# Editing a nanobody against a sigma-70 region 4 domain

The starting design is a 121-residue nanobody that sits across a largely helical face of its target, an RNA polymerase sigma-70 region 4 domain-containing protein from Alphaproteobacteria. All structures and binding effects described here are computed by a model, not measured.

Target sequence: MEQSASGPEQERNAAIYVAVMDGATFGQLAEKYGISRVRVKKAYAREREKAWEARRRGESSYRDRPFPADV

Starting nanobody: QVQLQESGGGLVQAGGSLRLSCAASGRTIRIIDAGWYRQAPGKERELVATIFLSGRTDYADSVRGRFTIARDNAKNTVYLQMNSLNPEDTAVYYCNAFIDDDDDDPFQDYWGQGTQVTVSS

In silico complex, binder last:
Amino acid sequence: MEQSASGPEQERNAAIYVAVMDGATFGQLAEKYGISRVRVKKAYAREREKAWEARRRGESSYRDRPFPADV
Amino acid sequence: QVQLQESGGGLVQAGGSLRLSCAASGRTIRIIDAGWYRQAPGKERELVATIFLSGRTDYADSVRGRFTIARDNAKNTVYLQMNSLNPEDTAVYYCNAFIDDDDDDPFQDYWGQGTQVTVSS
Repeated sequence: MEQSASGPEQERNAAIYVAVMDGATFGQLAEKYGISRVRVKKAYAREREKAWEARRRGESSYRDRPFPADV
Repeated sequence: QVQLQESGGGLVQAGGSLRLSCAASGRTIRIIDAGWYRQAPGKERELVATIFLSGRTDYADSVRGRFTIARDNAKNTVYLQMNSLNPEDTAVYYCNAFIDDDDDDPFQDYWGQGTQVTVSS
């Protein structure tokens, strides 16, 4: 069960979600925000779950996971 | 590097059951979250089932009550139990997983190559 994040923390976590979907690494984001890689991974996973819930309510912010290129 | 390998697909009669497995290999520490997708000929890939970091699960309406996703991090494997199958479930099934592999380089969301499920009437 997750507690509500503060305003700046919520903005950070939302930015982490978008950045990872756009190709940022967990190490880059950990350095950028001064938090551990594990905290970045957890923030991403929690934000993905929130985006999934929002899509179920008719909100269209969720993006599917990127697919690997065929080689 | 991590690879996902699906297994357990095949031909089954309507009303039957199959259990799909998706095993993560390589330097997998744990599966953080995962999902199963399917794609029938001429159709777009659709999400079938998902399991989140929290352990919460969700399902497409067309499979709710018939399919169950589970995660076993002792075996680094995700399962899809499919009961009461009907011909509309015929598709290639793909697993997808967010893996904690102790690597902070490019995004580590992995896909399997797919396993065929064919349900005859």

Residues are numbered sequentially along each chain, not by an antibody scheme. The binder's CDR2 loop lies against the target helix carrying Glu49, Trp52 and Glu53. CDR3 sets two phenylalanines near target Phe26 and Tyr44, while aspartates in CDR1 and CDR3 pair with target Arg37, Lys41, Arg48 and Arg65. The framework rests against target Phe67 and Pro68, and also reaches Trp52.

Each design is made from the best one so far, called the parent, and compared with it.

## 1. What do Asp58→Asn and Ala97→Trp do together?

They are predicted to destabilize the complex severely, and the parent stays. In CDR2, Asp58 hydrogen-bonds to target Trp52 and forms a salt bridge with target Arg56, while Ala97 in CDR3 only grazes target Arg65. The variant has no reliable pose. Either the lost charge or the bulky new indole could be responsible.

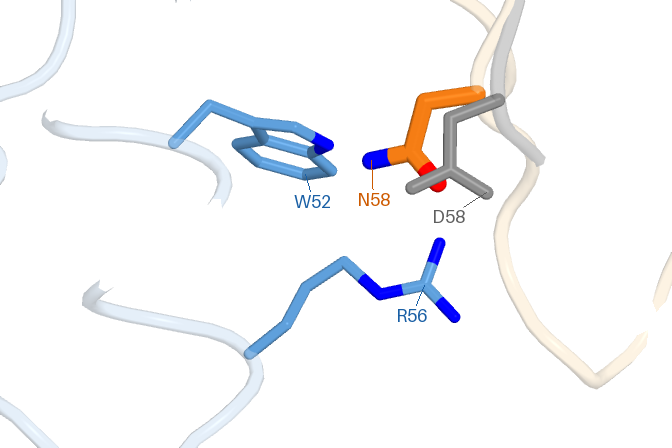
Asp58→Asn overlaid on the parent's pose, with the old side chain in gray, the new one in orange, and target Trp52 and Arg56 in blue. Each close-up shows one of several predicted models, with close polar atoms joined by dashes; the text counts only contacts that most of the models share.

## 2. How does Leu53→Phe in CDR2 fare?

Predicted stability is essentially unchanged, so leucine is kept. Leu53 lies against target Lys42 and Ala45, and phenylalanine extends that contact to Arg46. Small gains appear elsewhere, but binder Thr50 and Asp58 let go of target Trp52. The gains and losses may simply cancel.

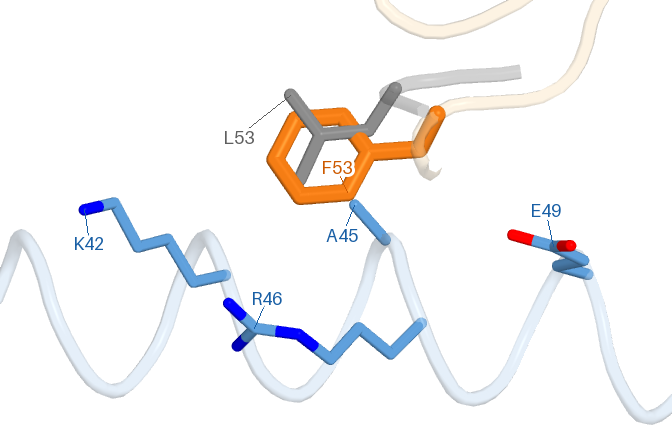
Leu53→Phe beside target Lys42, Ala45, Arg46 and Glu49.

## 3. What happens with Phe52→Gly?

This CDR2 edit is predicted to destabilize the complex greatly and is dropped. The parent's ring covers target Glu49 and Trp52, and without it the binder cannot be placed with confidence. Glycine removes the side chain and loosens the backbone, and both effects could matter.

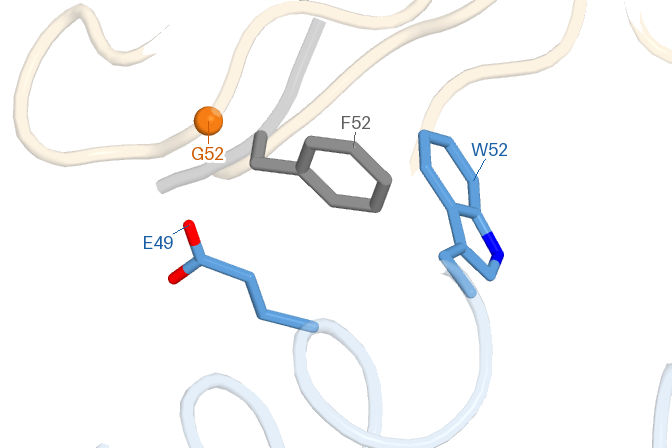
Phe52→Gly next to target Glu49 and Trp52.

## 4. And with Phe52→Tyr?

Tyrosine is predicted to destabilize the complex, so phenylalanine remains. The edit adds only a hydroxyl to the ring that meets target Glu49 and Trp52, yet the pose becomes uncertain. One possibility is that the hydroxyl has to shed water without finding a good hydrogen-bond partner.

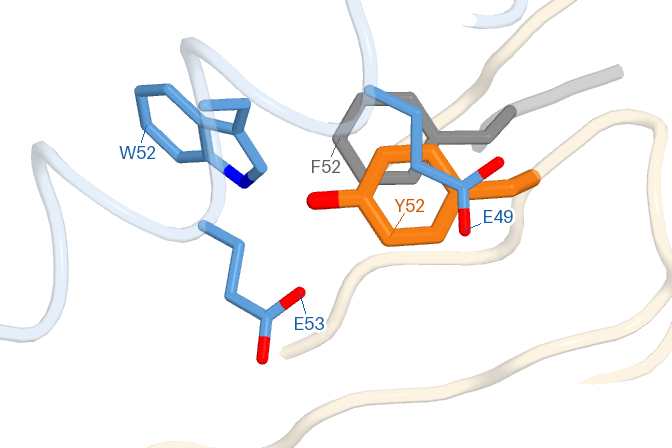
Phe52→Tyr with target Glu49, Trp52 and Glu53.

## 5. What comes of pairing Leu53→Glu with Pro106→Asp?

The prediction is a less stable complex, and neither edit is kept. Leu53 offers a nonpolar surface to target Lys42 and Ala45, while Pro106 in CDR3 just brushes target Thr25. No dependable pose emerges. The cost might come from charging a packing surface or from relaxing an already acidic CDR3.

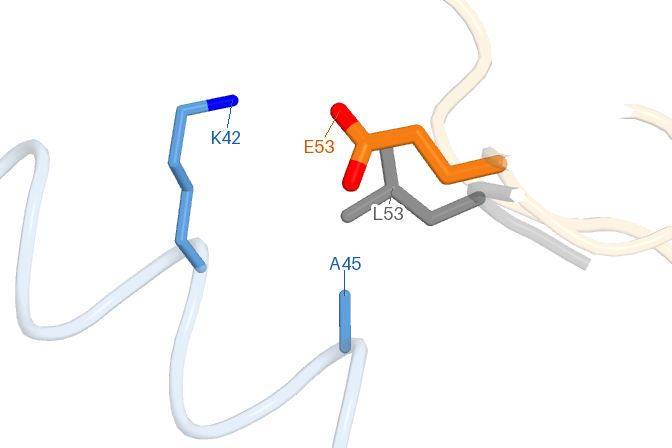
Leu53→Glu near target Lys42 and Ala45.

## 6. What does Phe52→Asp do?

It is predicted to destabilize the complex sharply and is discarded. The variant's contacts are uncertain, but the parent suggests a reason. A short carboxylate would cover little of target Trp52 and would bring negative charge close to target Glu49.

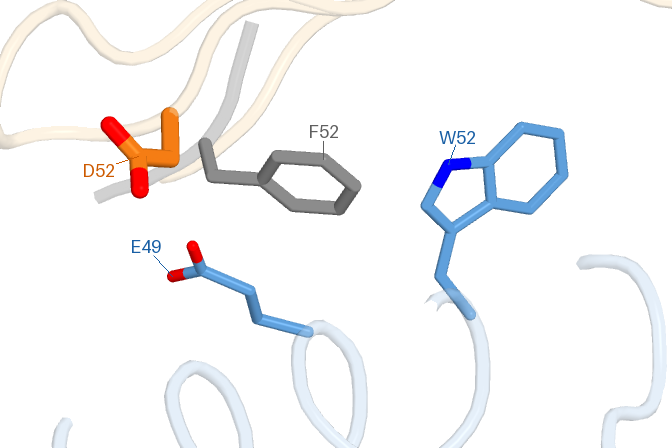
Phe52→Asp overlaid on the parent's pose, with target Glu49 and Trp52.

## 7. How do Thr50→Gln and Asp104→Phe work out?

Together they are predicted to destabilize the complex, leaving the parent in place. In CDR2, Gln50 preserves threonine's contact with target Trp52 and adds a hydrogen bond to target Tyr62. In CDR3, Phe104 gives up aspartate's salt bridge to target Arg37 and finds no lasting partner. That loss may outweigh the gains, although neither edit is tested alone.

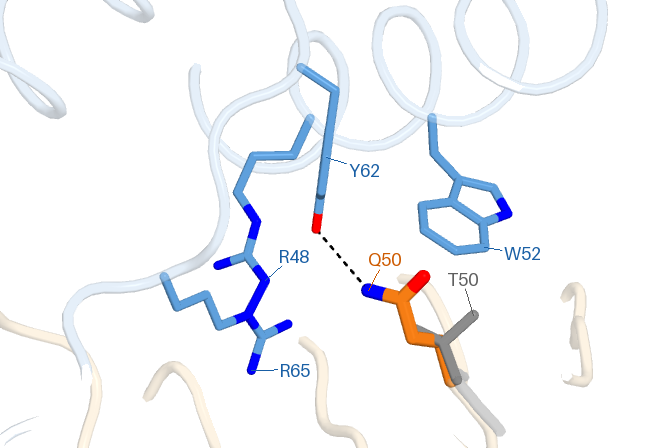
Thr50→Gln among target Arg48, Trp52, Tyr62 and Arg65.

## 8. What about Ala97→Tyr with Phe107→Tyr?

Destabilization is predicted for this CDR3 pair, and it is set aside. Phe107 occupies a nonpolar patch formed by target Val20, Phe26, Tyr44 and Pro66, whereas Ala97 scarcely reaches target Arg65. A hydroxyl in that patch or crowding at position 97 could hurt, but there is no trustworthy pose to distinguish them.

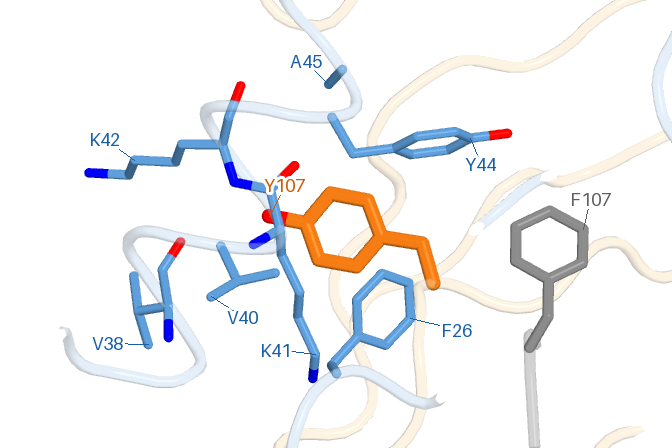
Phe107→Tyr overlaid on the parent's pose, with target residues including Phe26, Lys41 and Tyr44.

## 9. What is the effect of Phe98→Leu?

This CDR3 edit is predicted to stabilize the complex, and the design becomes the parent. Phenylalanine touches target Phe26, Lys41, Tyr44 and Ala45, while leucine keeps only Phe26 and Lys41. Target Lys41 also gains a backbone hydrogen bond with binder Ile99 and loses its salt bridge to binder Asp100.

The smaller side chain may let the loop settle more comfortably. Touching more of the target does not necessarily make for a better fit.

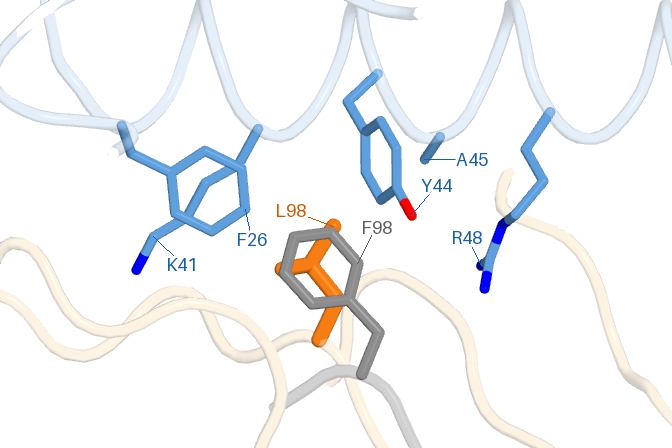
Phe98→Leu with target Phe26, Lys41, Tyr44, Ala45 and Arg48.

## 10. What does the same swap do as Phe107→Leu?

Here leucine is predicted to destabilize the complex strongly, so Phe107 stays. In this parent the ring only skims target Phe26, and the variant has no convincing pose. The contacts do not explain so large an effect.

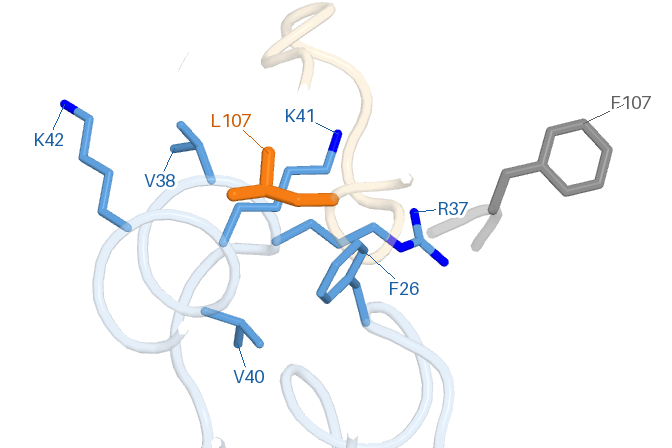
Phe107→Leu overlaid on the parent's pose, with target residues including Phe26, Arg37 and Lys41.

## 11. How does Phe52→Gly behave alongside Leu98?

A large destabilization is again predicted, and the parent is retained. Phe52 still rests on target Glu49 and Trp52, and removing it leaves the pose unresolved. The CDR3 edit does not appear to relieve the need for a side chain here.

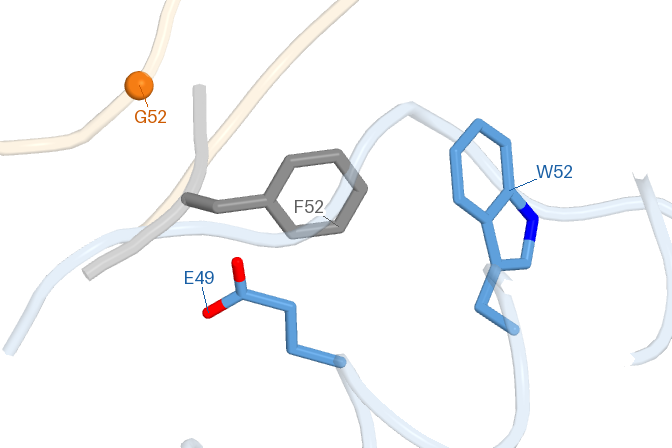
Phe52→Gly beside target Glu49 and Trp52.

## 12. What follows from Asp105→Ser in CDR3?

Serine is predicted to destabilize the complex and is not carried forward. Asp105 makes only glancing contact with target Arg37, as does Ser105 with target Phe26. The whole binder shifts, however, restoring the salt bridge from its Asp100 to target Lys41 but losing some packing on target Trp52 and Phe67. The aspartate may help position the loop near a basic surface, though its direct contacts say little.

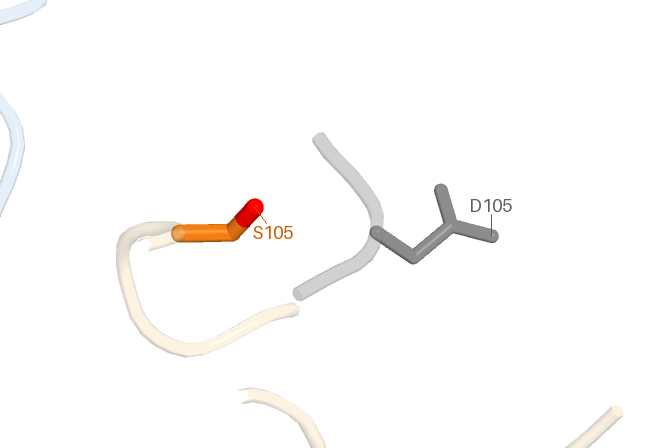
Asp105→Ser with the parent overlaid on the new pose and no target residue near enough to draw.

## 13. What do Asp33→Glu and Pro106→Val do together?

The pair is predicted to stabilize the complex, and both edits pass into the new parent. In CDR1, Asp33 forms salt bridges with target Arg48 and Arg65. The longer Glu33 gives up Arg65, but lies along Arg48, keeps that salt bridge and hydrogen-bonds to target Tyr62. In CDR3, Val106 packs against target Thr25, where proline had only brushed target Phe26.

The pose shifts as well, moving binder Leu98 from target Phe26 to Arg48. Glutamate's reach and a backbone freed from proline could both help, but their contributions cannot be separated.

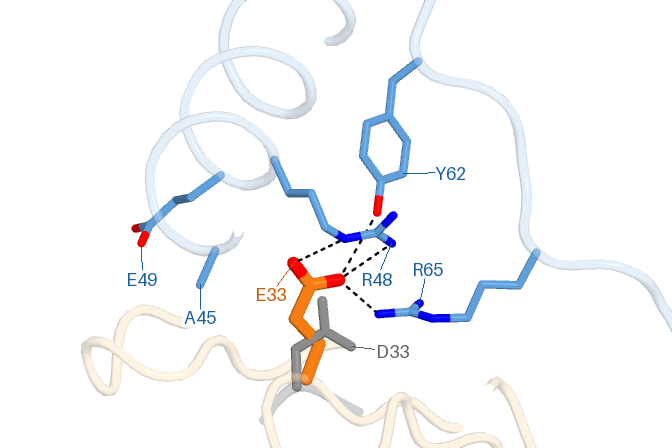
Asp33→Glu with the parent overlaid on the new pose, among target Ala45, Arg48, Glu49, Tyr62 and Arg65.

## 14. How does Phe52→Gly fare in this parent?

Glycine is predicted to destabilize the complex, though less drastically than before, and is dropped. It hardly reaches target Glu49 and Trp52, which the ring had covered. Binder Leu47 also loses its packing on that tryptophan, and binder Asp58 its hydrogen bond to it. This suggests that the side chain at position 52 helps seat its neighbours.

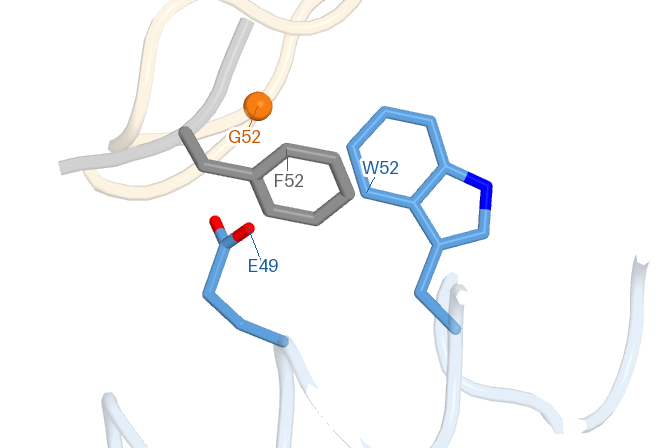
Phe52→Gly shown with target Glu49 and Trp52.

## 15. What happens on reverting with Leu98→Phe?

Restoring the ring is predicted to destabilize the complex, so leucine stays. Leu98 contacts target Arg48, and phenylalanine reaches Tyr44 and Arg65 as well. The wider contact does not explain the result, but the preference agrees with design 9 and may reflect limited room.

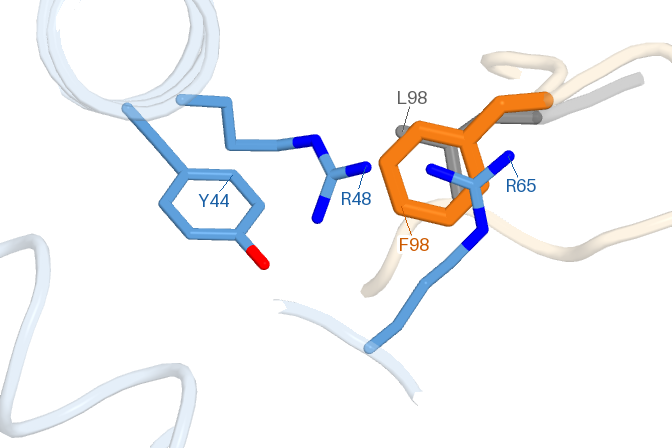
Leu98→Phe near target Tyr44, Arg48 and Arg65.

## 16. What does Phe52→Met do?

Methionine is predicted to stabilize the complex, making this design the parent. It covers target Glu49 and Trp52 just as phenylalanine does. Around it, binder Arg56 and Asp58 now pack against the tryptophan, while Leu47's contact and Asp58's hydrogen bond with it are lost.

Read alongside glycine, aspartate and tyrosine, this suggests that the site favors a substantial nonpolar side chain. A flexible one may fit more easily than a rigid ring.

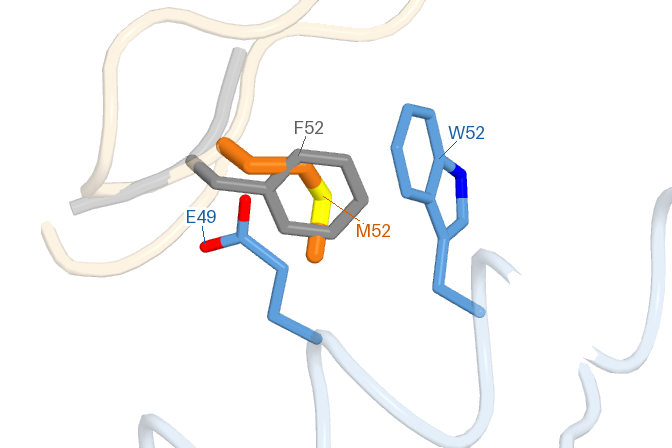
Phe52→Met against target Glu49 and Trp52.

## 17. How does Phe107→Leu behave alongside Met52?

The complex is predicted to be far less stable, and the edit is rejected. In this parent, Phe107 nestles against target Phe26, Lys41 and Tyr44, while the leucine variant cannot be placed reliably. A broad aromatic face may suit this patch. Since design 10 gives the same outcome with little contact, the ring might also support the shape of CDR3.

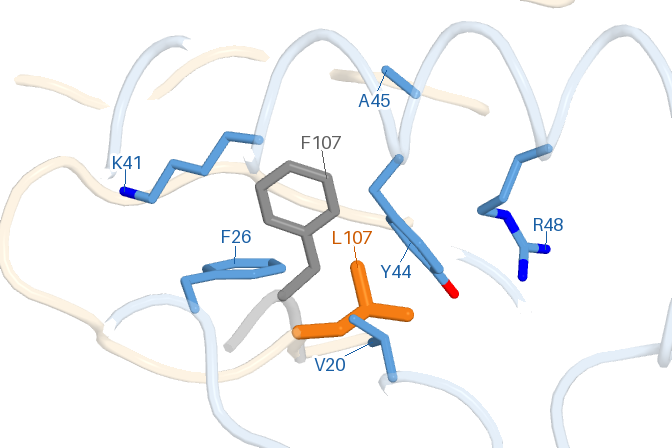
Phe107→Leu with target Val20, Phe26, Lys41, Tyr44, Ala45 and Arg48.

## 18. What comes of Ser54→Gly with Asp100→Ala?

These edits are predicted to destabilize the complex heavily, and the parent stands. Ser54 in CDR2 hydrogen-bonds to target Glu49, and Asp100 in CDR3 forms a salt bridge with target Lys41. Neither replacement has a side chain able to do the same, and no clear pose results. Either loss, or both, could account for the drop.

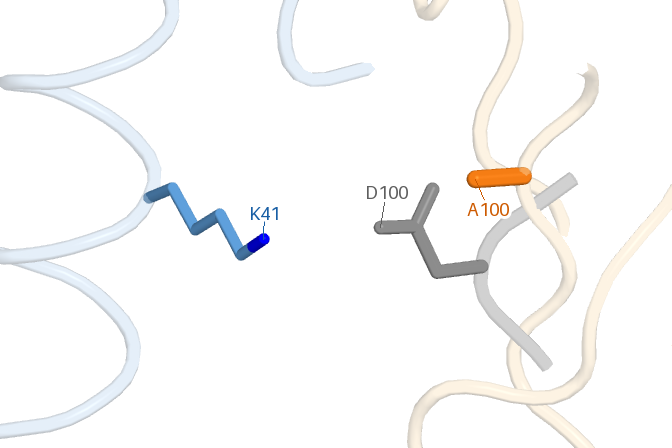
Asp100→Ala beside target Lys41.

## The resulting nanobody

The best design overall is design 16, which carries Asp33→Glu, Phe52→Met, Phe98→Leu and Pro106→Val. It is predicted to form a much more stable complex than the starting design, with moderate confidence in the modelled interface.

Final nanobody: QVQLQESGGGLVQAGGSLRLSCAASGRTIRIIEAGWYRQAPGKERELVATIMLSGRTDYADSVRGRFTIARDNAKNTVYLQMNSLNPEDTAVYYCNALIDDDDDDVFQDYWGQGTQVTVSS

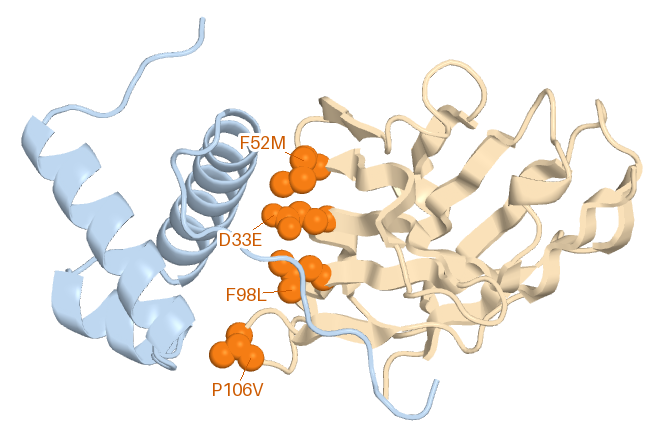
The whole final complex, with the target in pale blue, the binder in pale orange and the side chains that differ from the start as orange spheres.

## What this target wants from a binder

The clearest predicted preferences are for nonpolar side chains of particular shapes. Binder position 52 does best with methionine over target Glu49 and Trp52. Position 98 favors leucine over phenylalanine beside target Arg48, while position 107 strongly favors phenylalanine over leucine near target Phe26 and Tyr44.

Around these, the predictions favor acidic residues facing the target's basic ones. In the final model, binder Glu33, Asp58, Asp100, Asp105 and Asp109 pair with target Arg48, Arg56, Lys41, Arg37 and Arg65, respectively, though only Asp105 is tested alone. Binder Ser54 hydrogen-bonds to target Glu49, and Val106, favored jointly with Glu33, rests on target Thr25. The unedited framework residues Tyr37, Arg45, Tyr94 and Trp111 gather around target Phe67.

The predictions argue against glycine, aspartate or tyrosine at binder position 52, and against serine at 105. Large aromatics at 97 and removal of the acids at 58, 100 or 104 also look unfavorable, though that evidence comes only from paired edits. Overall, the predictions favor side chains that fit their site and complement its charge over those that merely touch more of the target.